Designing a minibinder against a bacterial RidA family protein

How can a small protein grip a surface where greasy side chains lie among acidic ones? That is the problem at this largely helical site on a bacterial RidA family protein. Nonpolar groups gain from being covered, whereas charged and polar groups give up contact with water at a cost unless they find a suitable partner.

The target sequence is: MSAKQGFSTADAPQPVGAFSQAVRAGDFIFVAGQGPIDPATGAVVGATIGEQTVKTLQNLATILSAAGASLDDVVKVTAHLADLDHFRAYDDAYRPFFAEPRPVRTTVGSGLIGILVEIDVIAYAPPAGT

The starting binder, 85 residues long, is: SPNVTPDSTPEEKEAYVREKFREFAAVAKAVADGNPEEALFLFEGMVEFFGKRAERKNAGDEAMKERIRREVRRAIEEFERLVLQ

The binder meets the site with two helices. From helix 1, Phe24 rests on target Pro96, while Val27 and Val31 lie against target Asp92. Helix 2 spans the rest, from Glu38 beside target Thr48 and Glu51, through the nonpolar Phe41, Leu42, Met46 and Phe49, to Arg53 and Arg56, which form salt bridges with target Asp72.

Every structure described here, and every gain, loss or lack of change in binding, comes from computation rather than measurement. Each candidate carries a substitution in the binder and is compared with the running best, which at first is the starting design.

1. Q: What does E38Q, an exchange of acid for amide in helix 2, do? A: It is predicted to diminish binding greatly. Binder Glu38 hydrogen-bonds to target Thr48 and lies against both Thr48 and Glu51. With Gln38, the calculation cannot place the binder reliably, so there are no new contacts to inspect. Glutamine has much the same shape and can also form hydrogen bonds, which leaves the size of the loss unexplained. The starting design stays.

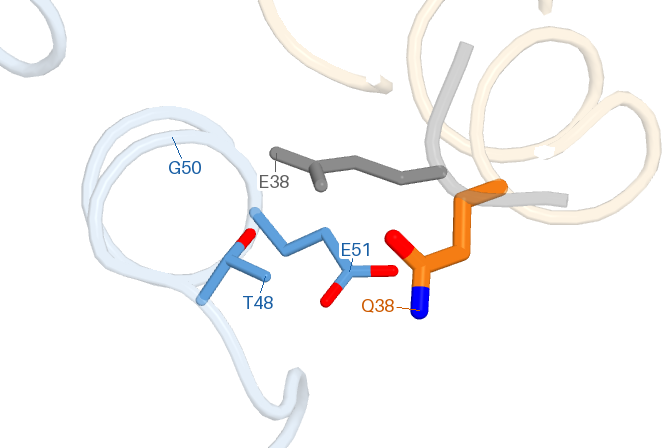
E38Q is shown near target Thr48, Gly50 and Glu51, with the old side chain gray, the new one orange and target residues blue, as in all the close-ups. Only one of the repeated predictions is pictured each time, with dashes for its possible hydrogen bonds; some don't hold up in repeat predictions, and the text doesn't count them.

2. Q: How does V31E, in helix 1, fare? A: Predicted binding is sharply reduced. Binder Val31 sits against target Asp92, and the glutamate version yields no trustworthy model of the complex. A reasonable inference is that a longer, negatively charged side chain is poorly suited to a spot next to an aspartate, where it would face repulsion and might lose water without finding a partner. Val31 is kept.

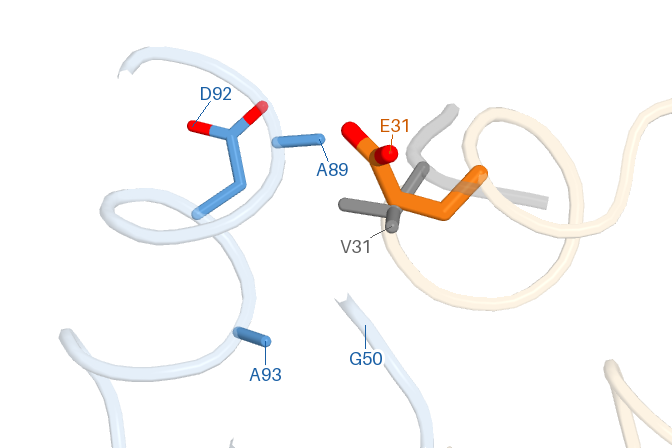
V31E is shown with target Gly50, Ala89, Asp92 and Ala93.

3. Q: What follows from G45K, in the middle of helix 2? A: The calculation strongly disfavors it. Binder Gly45 only grazes target Val54, Gln58 and Phe97, and with lysine there the binder has no dependable position on the target. Light contact at a glycine need not mean spare room. Having no side chain may be what lets this helix come so close, in which case lysine would wedge the surfaces apart. Gly45 remains.

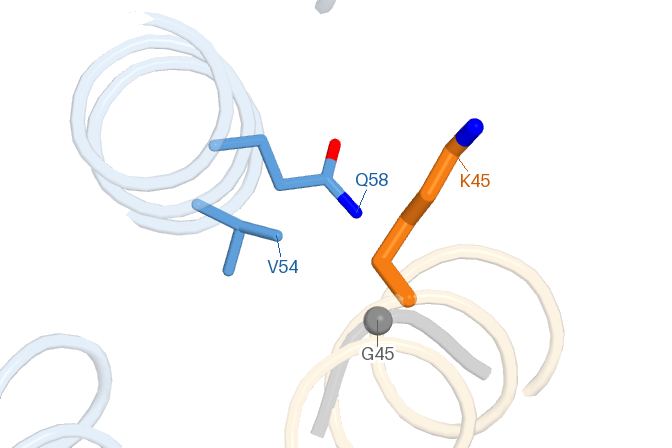
G45K is shown with target Val54 and Gln58.

4. Q: What about E38D, which keeps the charge on a shorter side chain? A: Predicted binding falls steeply. Where binder Glu38 reaches target Thr48 and Glu51, the Asp38 candidate gives no reliable arrangement at all. Negative charge alone is evidently not enough. Aspartate has less reach and is less comfortable in a helix than glutamate, but neither can be confirmed as the cause. The starting design is still the running best.

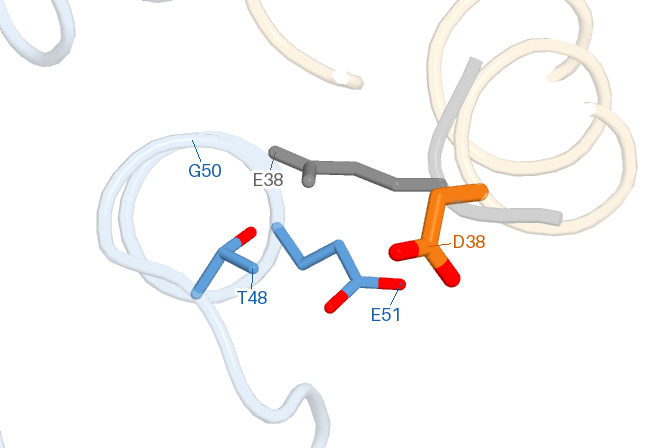
E38D is shown with target Thr48, Gly50 and Glu51.

5. Q: What is the effect of F49H, further along helix 2? A: It is predicted to boost binding. Binder Phe49 lies against target Leu71 and Phe97. His49 keeps that packing and adds a hydrogen bond to the backbone of Phe97. Histidine offers a flat ring with polar nitrogens, so the gain plausibly comes from engaging a backbone group while still covering the nonpolar side chains. F49H is carried forward in the new running best.

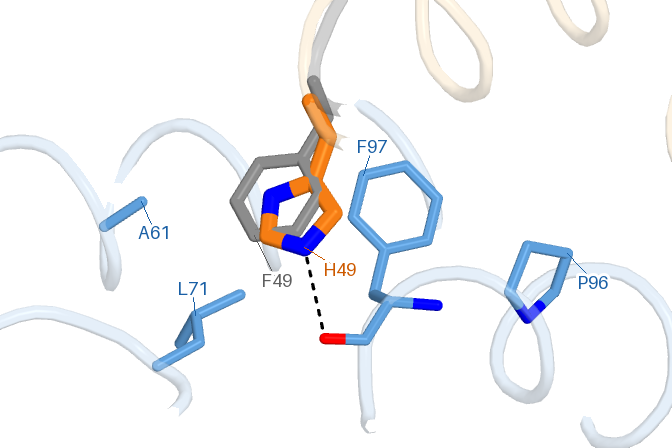
F49H is shown with target Ala61, Leu71, Pro96 and Phe97.

6. Q: How does H49Y, at the same position, compare? A: Predicted binding is essentially unchanged. Binder Tyr49 still covers target Leu71 and Phe97 and extends to Ala61, but it lacks the histidine's hydrogen bond to the Phe97 backbone. The wider packing may make up for the missing bond, suggesting that different rings can serve this position in different ways. With no clear advantage for tyrosine, His49 stays.

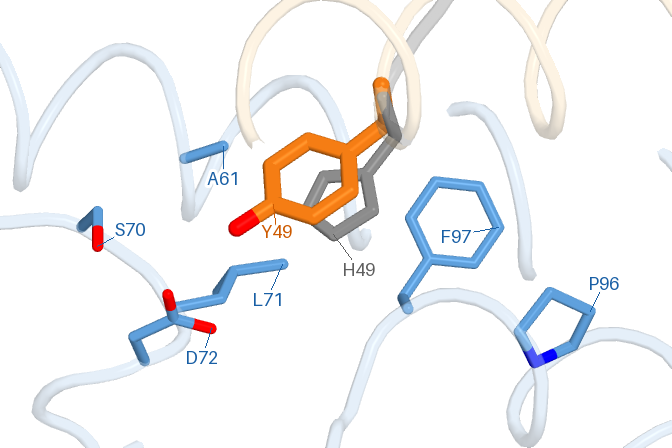
H49Y is shown with target Ala61, Ser70, Leu71, Asp72, Pro96 and Phe97.

7. Q: What does V27I, which adds a carbon in helix 1, do? A: Predicted binding is improved. Binder Ile27 lies against target Asp92, just as Val27 does, so no new partner accounts for the gain. The slightly longer nonpolar side chain may fill the space more snugly, since even an aspartate offers some carbon surface to pack against. Isoleucine also tends to suit helices better than valine. The running best now carries F49H+V27I.

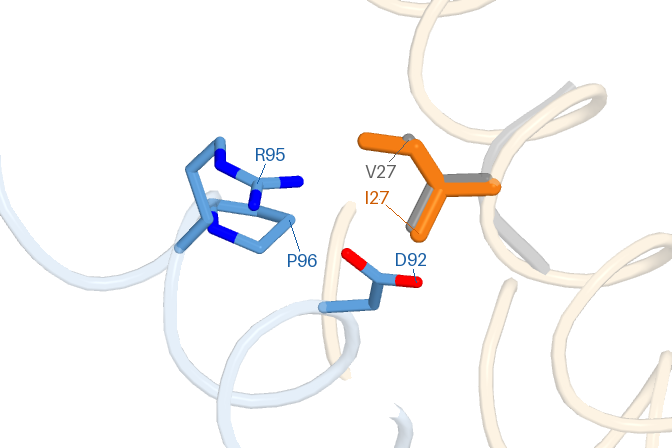
V27I is shown with target Asp92, Arg95 and Pro96.

8. Q: What happens with L42A, in helix 2? A: The calculation disfavors it by a wide margin. Binder Leu42 covers target Gly50, Glu51 and Val54, whereas Ala42 merely brushes Val54. Elsewhere, binder Val31 picks up contact with target Ala93 and binder Arg56 hydrogen-bonds to target Ser70, but these additions do not make up the difference. The likely lesson is that leucine fills a space that a methyl group leaves largely empty. Leu42 is retained.

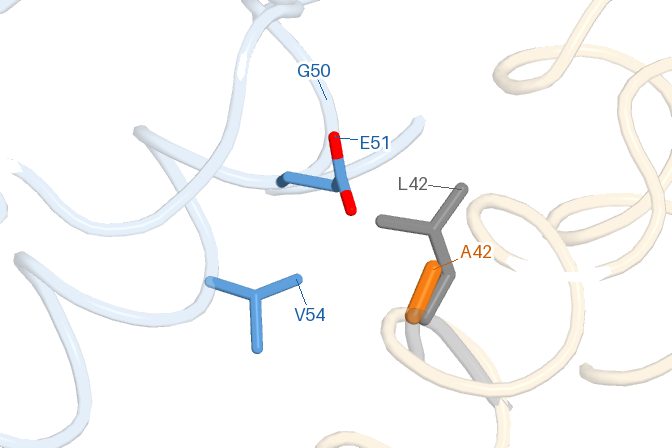
L42A is shown with target Gly50, Glu51 and Val54.

9. Q: How does E38V, a change from acidic to nonpolar, turn out? A: It leaves predicted binding about where it was. Binder Val38 still touches target Glu51 but gives up the hydrogen bond and packing with Thr48. It also removes a negative charge that sits close to the like charge of Glu51, so the loss and the relief may cancel. Neither the charge nor the hydrogen bond appears indispensable in this design. Why glutamine and aspartate do so poorly remains unclear, though both were tried before F49H+V27I was in place. Glu38 stays.

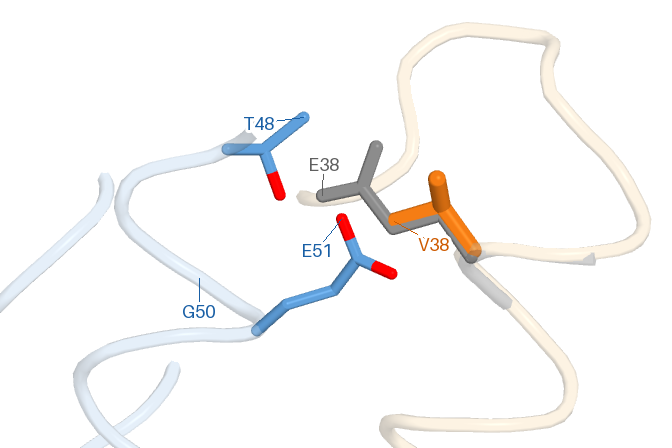
E38V is shown with target Thr48, Gly50 and Glu51.

10. Q: What comes of G45L, which puts a nonpolar side chain in place of glycine? A: Predicted binding is greatly reduced. The light contact of binder Gly45 with target Val54, Gln58 and Phe97 gives way to a complex that cannot be modelled with confidence. Leucine would seem a good chemical match for valine and phenylalanine, yet it fares as poorly as lysine. Together the two results point to lack of space as the probable obstacle, and Gly45 is kept.

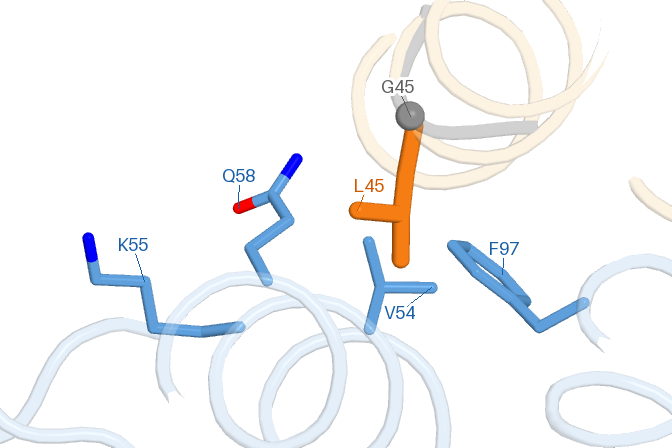
G45L, laid onto the earlier design's pose, is shown with target Val54, Lys55, Gln58 and Phe97.

11. Q: What does F24Y, which adds a hydroxyl in helix 1, do? A: The calculation finds no real difference. Binder Tyr24 rests on target Pro96 as Phe24 does. Aromatic rings pack well against the ring of proline, and the shared six-membered ring presumably does that work in both versions, with the hydroxyl finding no new partner on the target. The running best keeps Phe24.

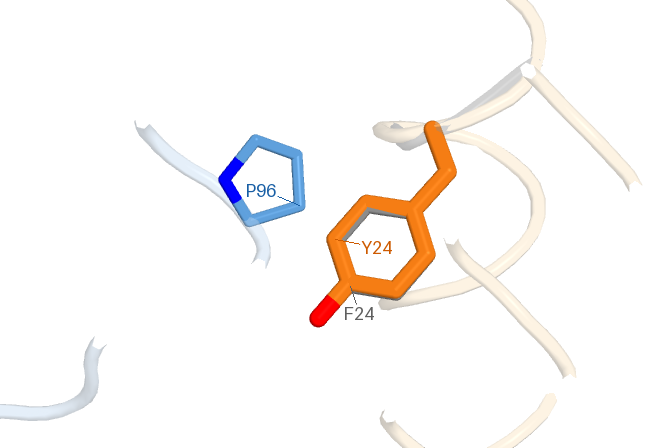
F24Y is shown with target Pro96.

12. Q: How does I27D fare? A: It is predicted to diminish binding. Binder Asp27 loses the isoleucine's packing on target Asp92 and only skims Pro96, while binder Met46 loses its contact with target Ala93. Replacing a nonpolar side chain with a short acid beside another acid probably costs packing and adds repulsion. The change at Met46 suggests that the disturbance spreads to helix 2. Ile27 remains.

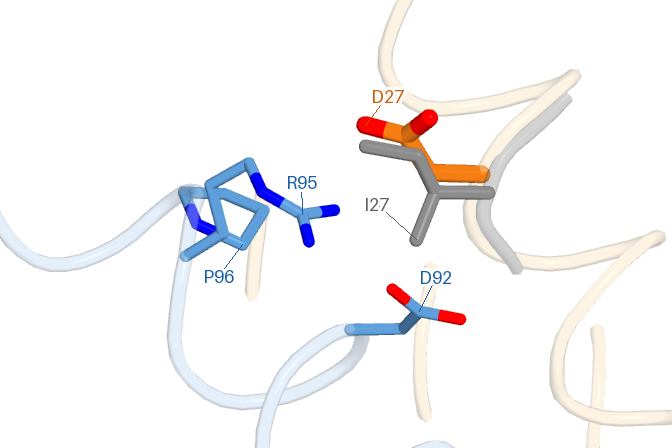
I27D is shown with target Asp92, Arg95 and Pro96.

13. Q: What is the result of F24W, with its larger ring system? A: Predicted binding is reduced. Binder Trp24 lies on target Pro96, like phenylalanine and tyrosine, so the contacts do not explain the drop. The fused rings may be harder to accommodate while reaching no additional target residue. Phe24 is again retained.

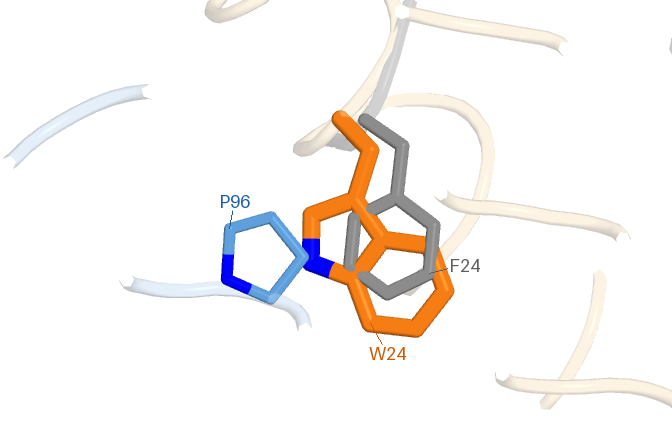
F24W is shown with target Pro96.

14. Q: What does L42Y do in helix 2? A: It is predicted to diminish binding severely. Binder Leu42 fits against target Gly50, Glu51 and Val54, but with tyrosine no convincing bound arrangement emerges. A long, rigid ring with a polar tip may be unable to fit that space. Taken with the alanine result, this suggests that the position has both a lower and an upper size limit. Leu42 stays.

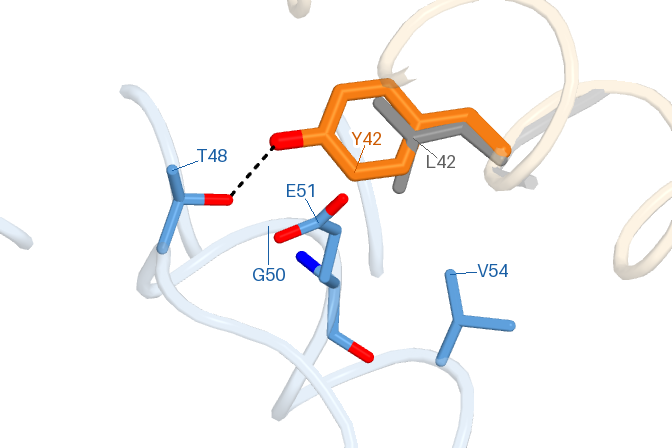
L42Y is shown with target Thr48, Gly50, Glu51 and Val54.

15. Q: What about I27Q, which is polar but uncharged? A: The calculation disfavors it. Binder Gln27 trades the isoleucine's packing on target Asp92 for a hydrogen bond to that residue's backbone and contact with Pro96. Meanwhile, binder Met46 comes away from target Ala93 and Phe97. The new hydrogen bond apparently cannot repay the lost packing. Because glutamine and aspartate both lose ground, charge repulsion cannot be the whole story here, and nonpolar shape probably matters. Ile27 is kept.

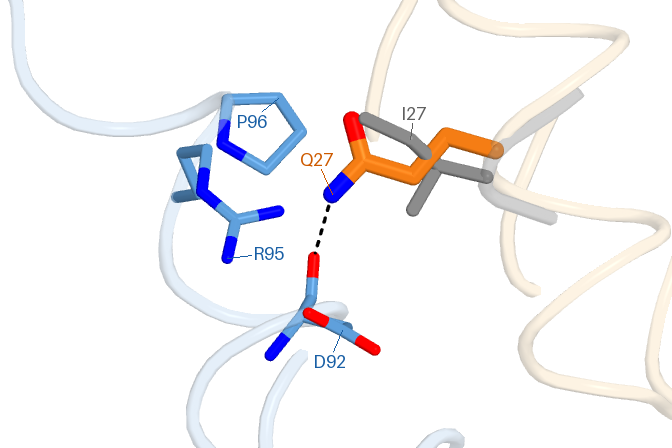
I27Q is shown with target Asp92, Arg95 and Pro96.

16. Q: How does L42I, a swap between isomers, compare? A: Predicted binding holds roughly steady. Binder Ile42 covers target Gly50, Glu51 and Val54, the same residues as leucine. Set beside alanine and tyrosine, this implies that volume and nonpolar character matter more than exactly where the side chain branches. The running best keeps Leu42.

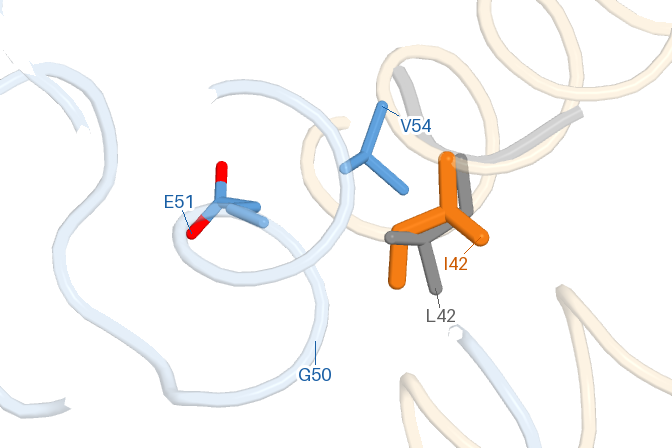
L42I is shown with target Gly50, Glu51 and Val54.

The best design overall carries F49H+V27I. Its predicted binding is greatly improved over the start, and its interface is modelled with confidence.

The final sequence is: SPNVTPDSTPEEKEAYVREKFREFAAIAKAVADGNPEEALFLFEGMVEHFGKRAERKNAGDEAMKERIRREVRRAIEEFERLVLQ

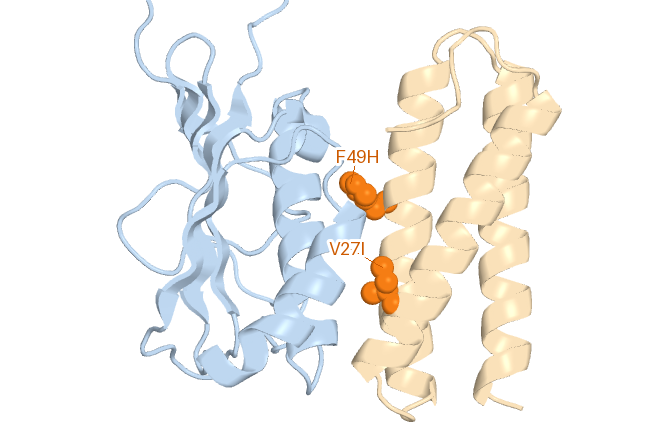
The whole final complex is shown with the target pale blue, the binder pale orange and the side chains that differ from the start as orange spheres.

What does this target want from a binder? On helix 2, the predictions favor a medium-sized aliphatic side chain, leucine or isoleucine, at position 42 over target Gly50, Glu51 and Val54. They favor glycine at 45, and histidine or tyrosine at 49 against target Leu71 and Phe97. Position 38 accepts glutamate or valine. On helix 1, they favor phenylalanine or tyrosine at 24 on target Pro96, with isoleucine at 27 and valine at 31 against target Asp92.

The modelled interface also relies on binder Phe41 against target Val45, Glu51 and Val54, binder Met46 against target Ala93, Pro96 and Phe97, and the salt bridges from binder Arg53 and Arg56 to target Asp72. These positions were not varied, so their preferences are untested.

The calculations argue against acids at binder positions 27 and 31, glutamine at 27, long side chains at 45, alanine or tyrosine at 42 and tryptophan at 24. They also disfavor glutamine and aspartate at 38, at least in the starting design. Overall, they favor closely sized nonpolar packing, even beside the target's acids, with hydrogen bonds added where that packing is preserved.